# Nanobody variants against a Chloroflexota peptidase A2 domain-containing protein

The starting design was a 116-residue nanobody (VHH) modelled against a peptidase A2 domain-containing protein from Chloroflexota, with its CDR2 lying along a loop and strand of the target.

Target sequence, possibly a single domain of the protein: MGLIVKSLAFYGIKGTGKCEVLLDTGASTSFIRQDVAERLGEVRPTPVPLRFRLGNNTVMEADKTVDLMVEINGHKVWHYFLAVPELPYEVILGADFFQKWKIKLDPATEEFIIDEKALEILLA

Starting nanobody: EVQLVESGGGLVQPGRSLTLSCAASGFIFSLAVMGWYRQAPGKQRELVAAIYHDLETYADSVKGRFTISRDNAKNSIYLQMNSLRPEDTALYYCAAYILSLHTQYWGQGTQVTVSS

Folding the sequences together gives this model.
């Protein structure tokens, strides 16, 4: 399976914009490049640095977060991102996002699969 | 509304093991950085370990001896403490930093005493 990259709209307290997003259901958590986070929303420190590993096995630390809305097929949903200085894409959406909002990714079509009733309940 | 209930503390001999548990309620568990902190008499509270999803951090003094884990089905975190030393004696607190509230919450603490 190749990489699935989409341009998605993001909404934050400082601004809005389209971002290049890697959709990575194999990643446990979601990341955003720090310069993008600072442009769109209010970046806050984590209580402690959190260590993670990129695909090349380099151990890195994330010590900042931002909360943003992301638009998926016309639905705006909140998500919390670990803001990191260097990232190969502007955003990586990980399993935490897909599990929280009950959104699946069809690998054949590269389209989102949304249970509209479940999402409506989660947004209420 | 936010509740953190620690358990599993006690008196143990050096070199032995102990498992702490923390049951959480009143918030969305996946949206919190969960952790264990400890405070010995006369000292500042210090981080022991923290977990967010599968991302973990440990204090240098406990690396290789302590392991944090989480069980999302039970809204719980655990601290497996191996090769305990007298300097591990402290009151151990469960903590939750709830991302949506930008606020850290604390449990009541559970005492661990490592003594001959």
């Amino acid at each position: 399976m190749g990489l699935i990259v989409k341009s998605l709209a993001f909404y934050g307290i400082k601004g809005t914009g389209k971002c290049e997003v890697l959709l990575d259901t194999g990643a446990s958590t979601s990341f955003i490049r720090q310069d993008v986070a600072e442009r769109l929303g209010e970046v806050r420190p984590t209580p402690v640095p959190l260590r993670f590993r990129l695909g090349n096995n380099t151990v890195m630390e994330a010590d900042k977060t931002v909360d943003l809305m992301v638009e998926i097929n016309g639905h705006k949903v909140w998500h919390y991102f670990l803001a990191v200085p260097e990232l190969p894409y502007e955003v990586i959406l990980g399993a935490d996002f897909f599990q929280k909002w009950k959104i699946k990714l069809d690998p054949a079509t590269e389209e989102f699969i949304i249970d509209e009733k479940a999402l409506e309940i989660l947004l209420a | 509304e936010v509740q953190l209930v620690e358990s599993g503390g006690g008196l143990v001999q050096p070199g032995r093991s102990l498992t702490l548990s923390c049951a959480a309620s009143g918030f969305i568990f996946s949206l919190a950085v969960m952790g264990w902190y400890r405070q010995a008499p006369g000292k500042q509270r210090e981080l022991v370990a923290a977990i967010y999803h599968d991302l973990e951090t440990y204090a240098d003094s406990v690396k290789g001896r302590f392991t944090i884990s989480r069980d999302n089905a039970k809204n719980s975190i655990y601290l497996q403490m191996n090769s305990l030393r007298p300097e591990d004696t402290a009151l151990y607190y469960c903590a939750a930093y709830i991302l949506s509230l930008h606020t850290q919450y604390w449990g009541q603490g559970t005492q661990v005493t490592v003594s001959s």

Residues are numbered sequentially along each chain, not by an antibody scheme. All structures and outcomes here were predicted computationally, and none was tested by experiment.

The interface centered on the target's R44 to P49 loop and the strand continuing through F52. Binder V33, L47, Y97 and H102 met the loop, while binder Y52 and L55 rested against target L50. Binder D54 hydrogen-bonded to target S28, and binder T57 to the backbone of target P49. From CDR3, L99 reached target Y80.

## V33I

The V33I substitution in CDR1 made the modelled interaction much stronger. Valine had touched target P47 and L50, whereas isoleucine lay against T46 and L50. Elsewhere, binder T57 gained a hydrogen bond to the backbone of target R51, and binder Q104 met target P47. The extra methylene probably filled the space better and helped neighboring residues settle. This variant became the current lead.

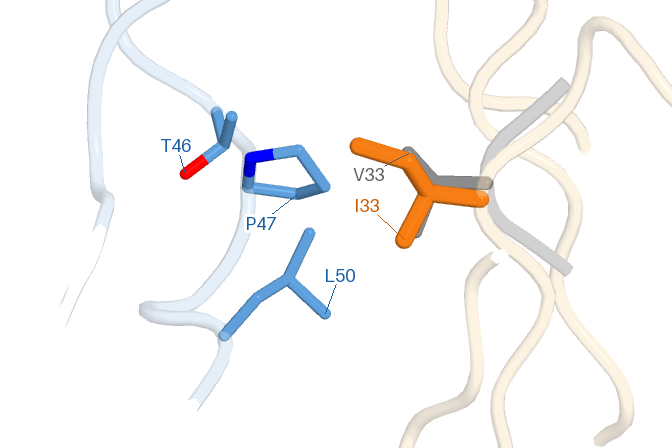
V33I is shown with the old side chain in gray, the new one in orange, and target T46, P47 and L50 in blue. In every panel, a dashed line is a polar contact in that particular model; the text counts only contacts that most of the models share.

## H102N

With H102N in CDR3, the nanobody was expected to be a weaker binder than the current lead. Histidine both leaned on target R44 and hydrogen-bonded to it. Asparagine stayed in contact but lost the bond, perhaps because its shorter side chain could not place an acceptor within reach.

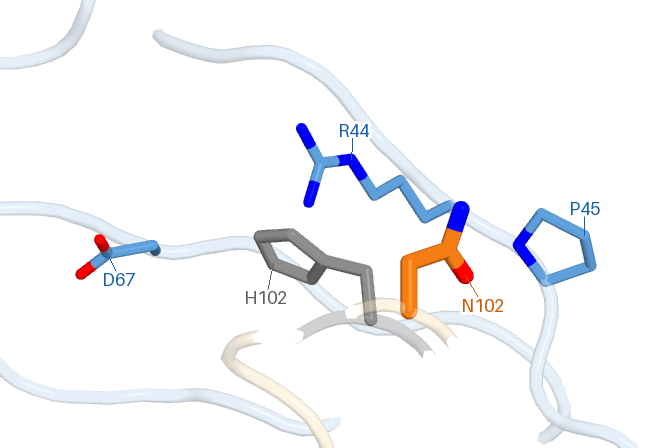
H102N is shown beside target R44, P45 and D67.

## L99W

The calculation strongly disfavored L99W, also in CDR3. Leucine had rested against the ring of target Y80, but the tryptophan variant could not be placed reliably on the target. The indole may have been too bulky for this site.

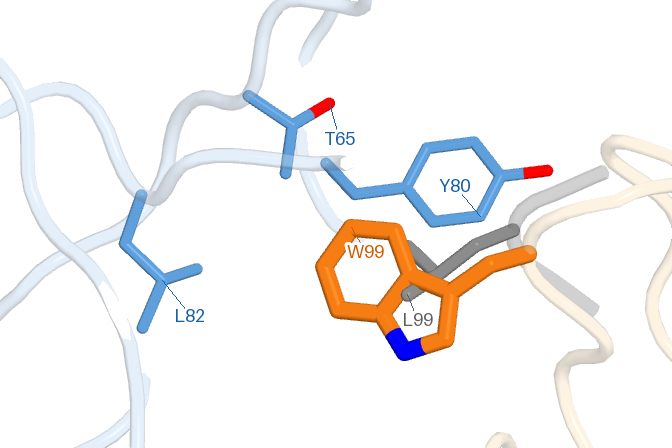
L99W appears with target T65, Y80 and L82.

## A50Y and T57F

Together, the CDR2 substitutions A50Y and T57F were computed to be highly unfavorable. Binder A50 had only grazed target V48, while T57 hydrogen-bonded to the target backbone at P49 and R51. No dependable binding arrangement emerged. Phenylalanine lacks threonine's hydroxyl, and either new ring could have crowded the interface, so the loss could not be assigned to one substitution.

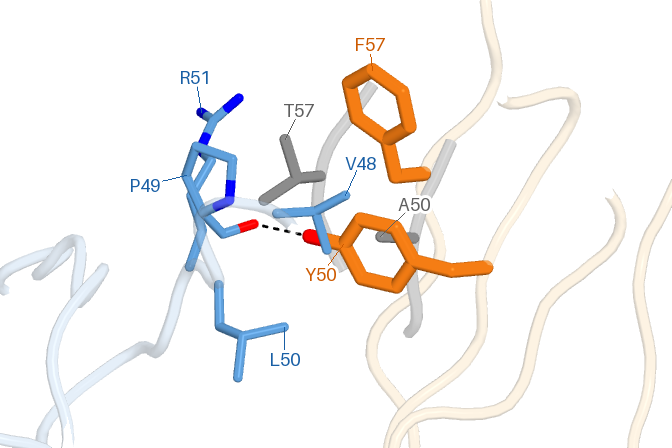
A50Y and T57F are drawn alongside target V48, P49, L50 and R51.

## T57Q and Y97L

Pairing T57Q in CDR2 with Y97L in CDR3 made the modelled interaction much weaker. In the current lead, the threonine bonded to the target backbone and the tyrosine lay against target P47. The variant's position on the target was uncertain. Glutamine may have been too long for the same bonds, and leucine lacks the aromatic face that suits proline, but their effects were not separated.

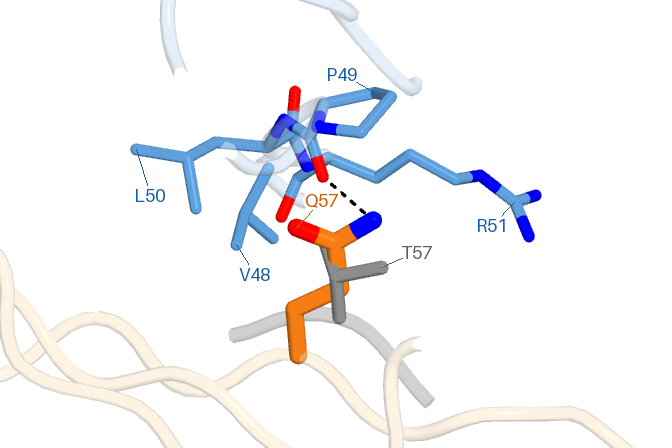
T57Q is shown near target V48, P49, L50 and R51.

## D54K and L55W

The variant carrying D54K and L55W in CDR2 was expected to be a far weaker binder. Binder D54 had hydrogen-bonded to target S28, and L55 had nestled among target T29, F31, L50 and F52. The new complex was too uncertain to interpret. Reversing the charge at one position or overfilling the largely hydrophobic pocket at the other could each have been responsible.

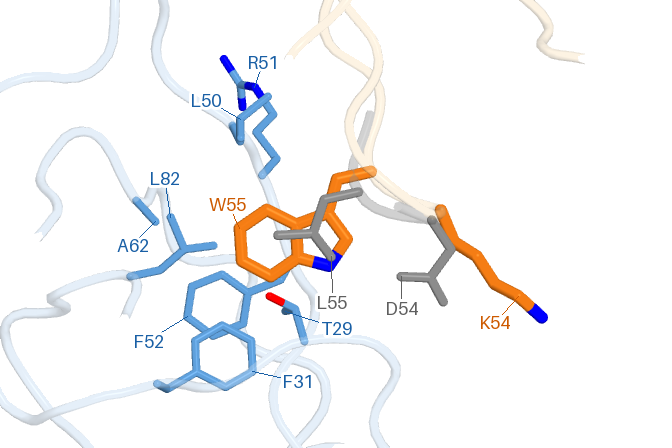
D54K and L55W appear with target residues including T29, F31, L50 and F52.

## Y52F and D54F

Another CDR2 pair, Y52F and D54F, was heavily disfavored by the calculation. Binder Y52 had contacted target L50 and L82, close to the bond between binder D54 and target S28. The variant found no well-defined placement. Both substitutions removed hydrogen-bonding groups, so this result did not establish whether the tyrosine hydroxyl mattered by itself.

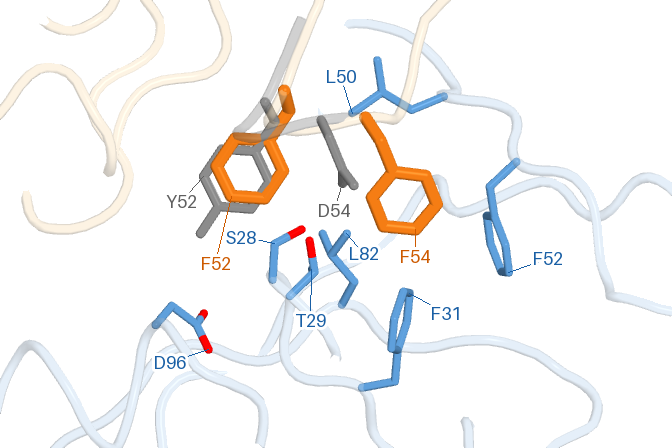
Y52F and D54F are shown with target residues including S28, L50, L82 and D96.

## L99V

The modelled interaction weakened sharply with L99V in CDR3. Valine still touched target Y80, as leucine had, but other contacts shifted. Binder Y52, H53 and L55 picked up target Y80, S28 and R51, respectively, while binder T57 lost its bond to the R51 backbone. The shorter side chain may have reached Y80 only by disturbing the wider fit. Taken with L99W, this suggested a narrow preference for leucine's size and shape.

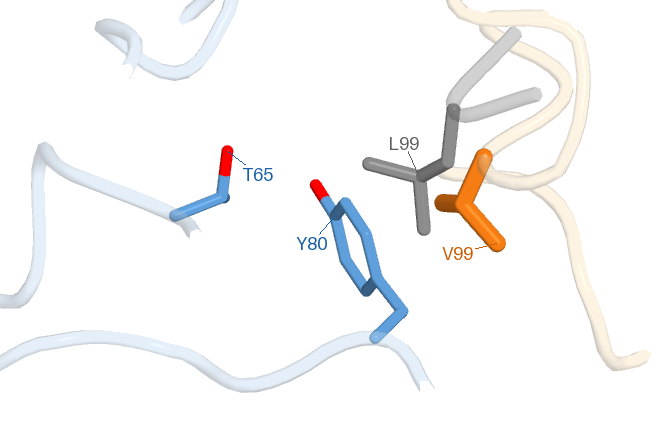
L99V is drawn next to target T65 and Y80.

## L31P

L31P in CDR1 left the modelled interaction essentially unchanged. Proline contacted target Y80 as leucine had, suggesting that this contact made few demands on side-chain shape. The current lead kept its leucine.

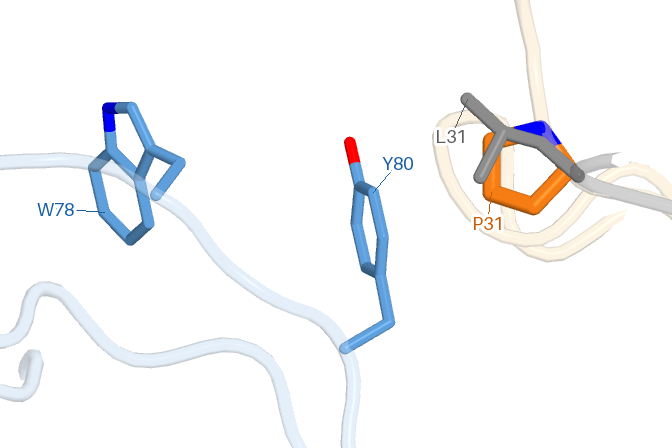
L31P appears beside target W78 and Y80.

## S100T

The CDR3 substitution S100T was computed to be about neutral and was not carried forward. Serine had only brushed target Y80. Threonine made fuller contact, but binder L31 lost its own contact with that ring, and the two changes may have offset each other.

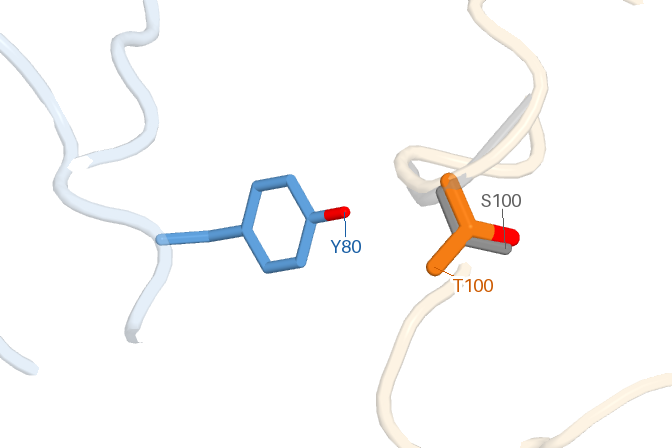
S100T is shown with target Y80.

## E56L and T57S

The calculation favored E56L combined with T57S in CDR2. Binder E56 had made only marginal contact with target R51, whereas L56 formed a backbone-to-backbone hydrogen bond with it. S57 kept threonine's bond to the backbone of target P49 but gave up the one to R51, and binder L55 gained contact with target L82.

Because the new bond involved the main chain, the benefit may have come from better alignment of CDR2 with the target strand. Neither substitution was tested alone, and both joined V33I in the current lead.

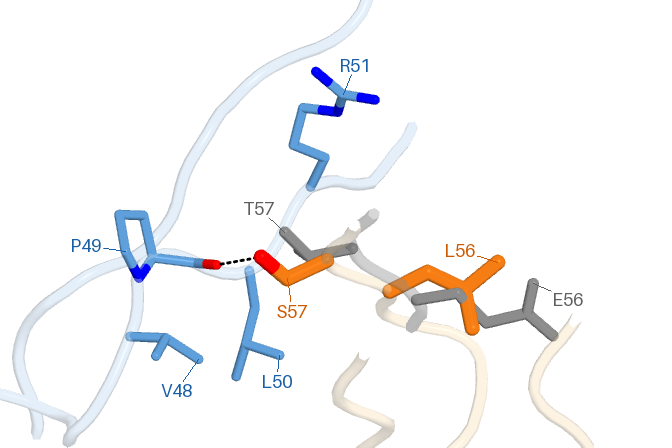
E56L and T57S are drawn along target V48, P49, L50 and R51.

## L55M

L55M in CDR2 gave a variant expected to bind much more weakly than the current lead. Leucine had sat against target L50, F52 and L82. Methionine retained these and added target F31, while binder Y52 gained target T29. The contacts did not explain the loss, though ordering a more flexible side chain may have carried a cost.

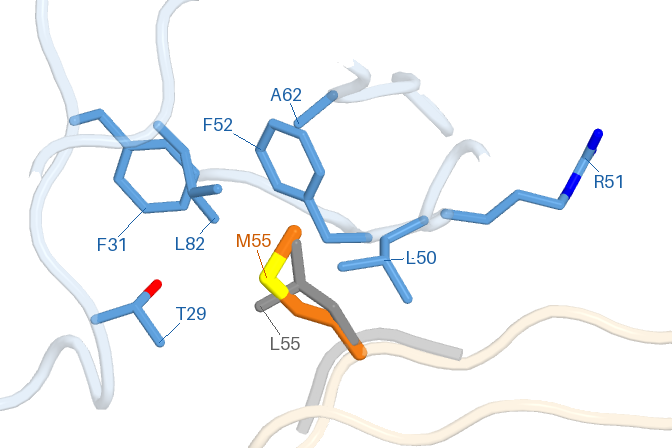
L55M appears among target residues including F31, L50, F52 and L82.

## L55D

At the same position, L55D was computed to be very unfavorable. Leucine had occupied the nonpolar patch of target L50, F52 and L82, and with aspartate no trustworthy complex was obtained. Burying a carboxylate there would probably strip away its water with little compensation.

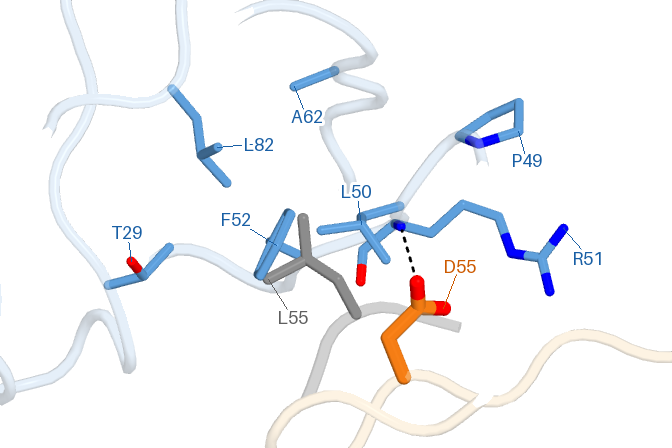
L55D is shown with target residues including L50, R51, F52 and L82.

## L31E

The modelled interaction grew stronger with L31E in CDR1. In the current lead, leucine touched target W78 and Y80. Glutamate gave up W78, stayed against Y80 and formed a salt bridge with K100 on a target helix. Its methylenes could preserve the ring contact while its carboxylate reached the lysine. Since proline had also kept Y80 without any gain, the charge pair was the likely source of the benefit. L31E was carried forward.

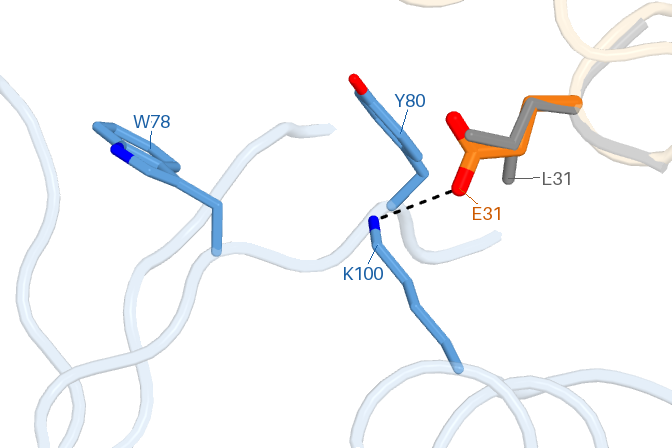
L31E is drawn with target W78, Y80 and K100.

## S57D and S100F

Combining S57D in CDR2 with S100F in CDR3 was strongly disfavored by the calculation. Aspartate touched target P49 and formed a salt bridge with target R51, but serine's hydrogen bond to the P49 backbone disappeared. Phenylalanine engaged target Y80 more fully than serine had, while binder L55 lost target L82. The new contacts may have been outweighed by poorer seating of CDR2, although either substitution could have caused the decline.

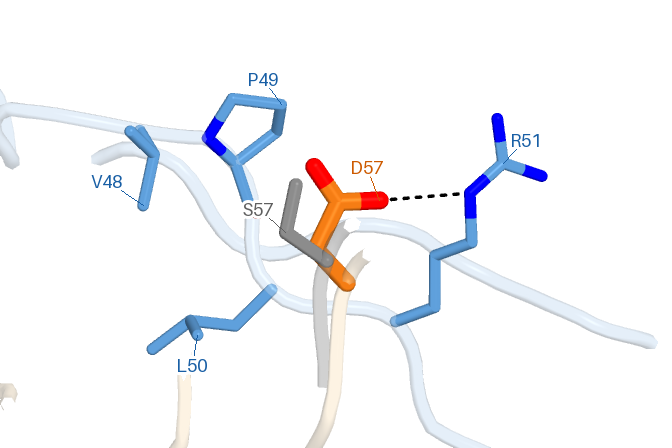
S57D appears near target V48, P49, L50 and R51.

## Y52N

Y52N in CDR2 greatly weakened the modelled interaction. Tyrosine had covered target L50 and L82, and the asparagine variant could not be positioned with any certainty. A short polar amide probably could not replace the ring against these leucines.

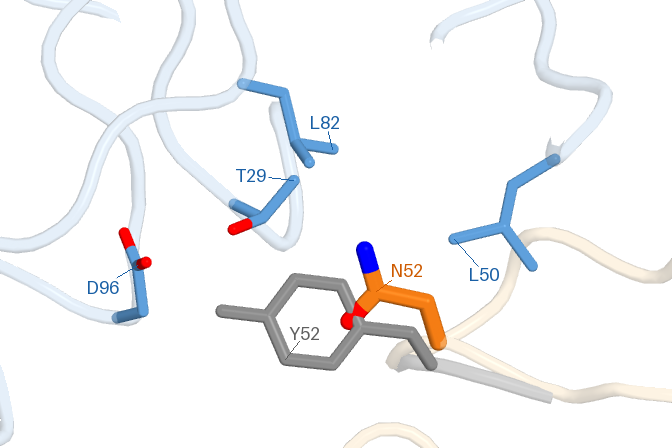
The Y52N variant is laid onto the earlier design's pose, with target T29, L50, L82 and D96.

## The design with L31E, V33I, E56L and T57S

The highest-ranked variant carried L31E, V33I, E56L and T57S. It was expected to be a much stronger binder than the starting design, and its interface was predicted with confidence.

Final nanobody: EVQLVESGGGLVQPGRSLTLSCAASGFIFSEAIMGWYRQAPGKQRELVAAIYHDLLSYADSVKGRFTISRDNAKNSIYLQMNSLRPEDTALYYCAAYILSLHTQYWGQGTQVTVSS

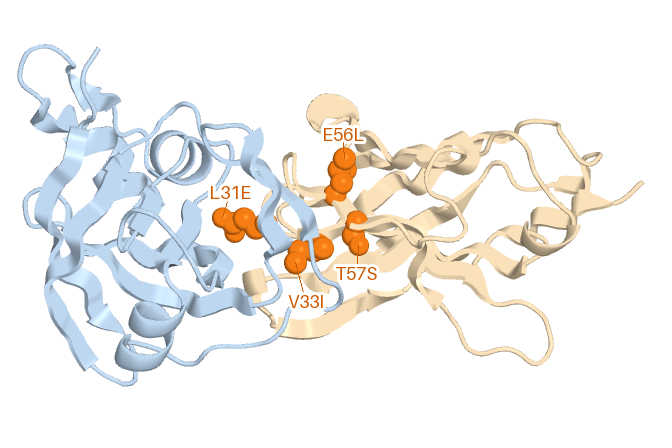
The whole final complex is shown with the target in pale blue, the binder in pale orange, and the side chains that differ from the start as orange spheres.

## What the predictions favored against this target

The predictions favored closely fitted hydrophobic side chains around target L50, F52 and L82, supplied by binder I33, Y52 and L55. Isoleucine was much preferred to valine at 33, tyrosine to asparagine at 52, and leucine even to methionine at 55. Against target Y80, binder position 99 did far better with leucine than with a larger or smaller residue.

Along the target backbone at P49 and R51, the preferred arrangement was a small hydroxyl side chain at binder position 57 and a main-chain bond from L56. Other favored polar contacts were binder E31 with target K100, and binder H102 with target R44 and, in the final complex, D67. Binder D54 at target S28 and Y97 at target P47 remained sensible to keep, though they were only changed in pairs.

The calculations argued against polar replacements such as Y52N and L55D in the hydrophobic center, and against added aromatic bulk, since every variant that introduced an aromatic ring fared much worse. Extra contacts alone were a poor guide: the favored variants added theirs while keeping CDR2 hydrogen-bonded to the target backbone.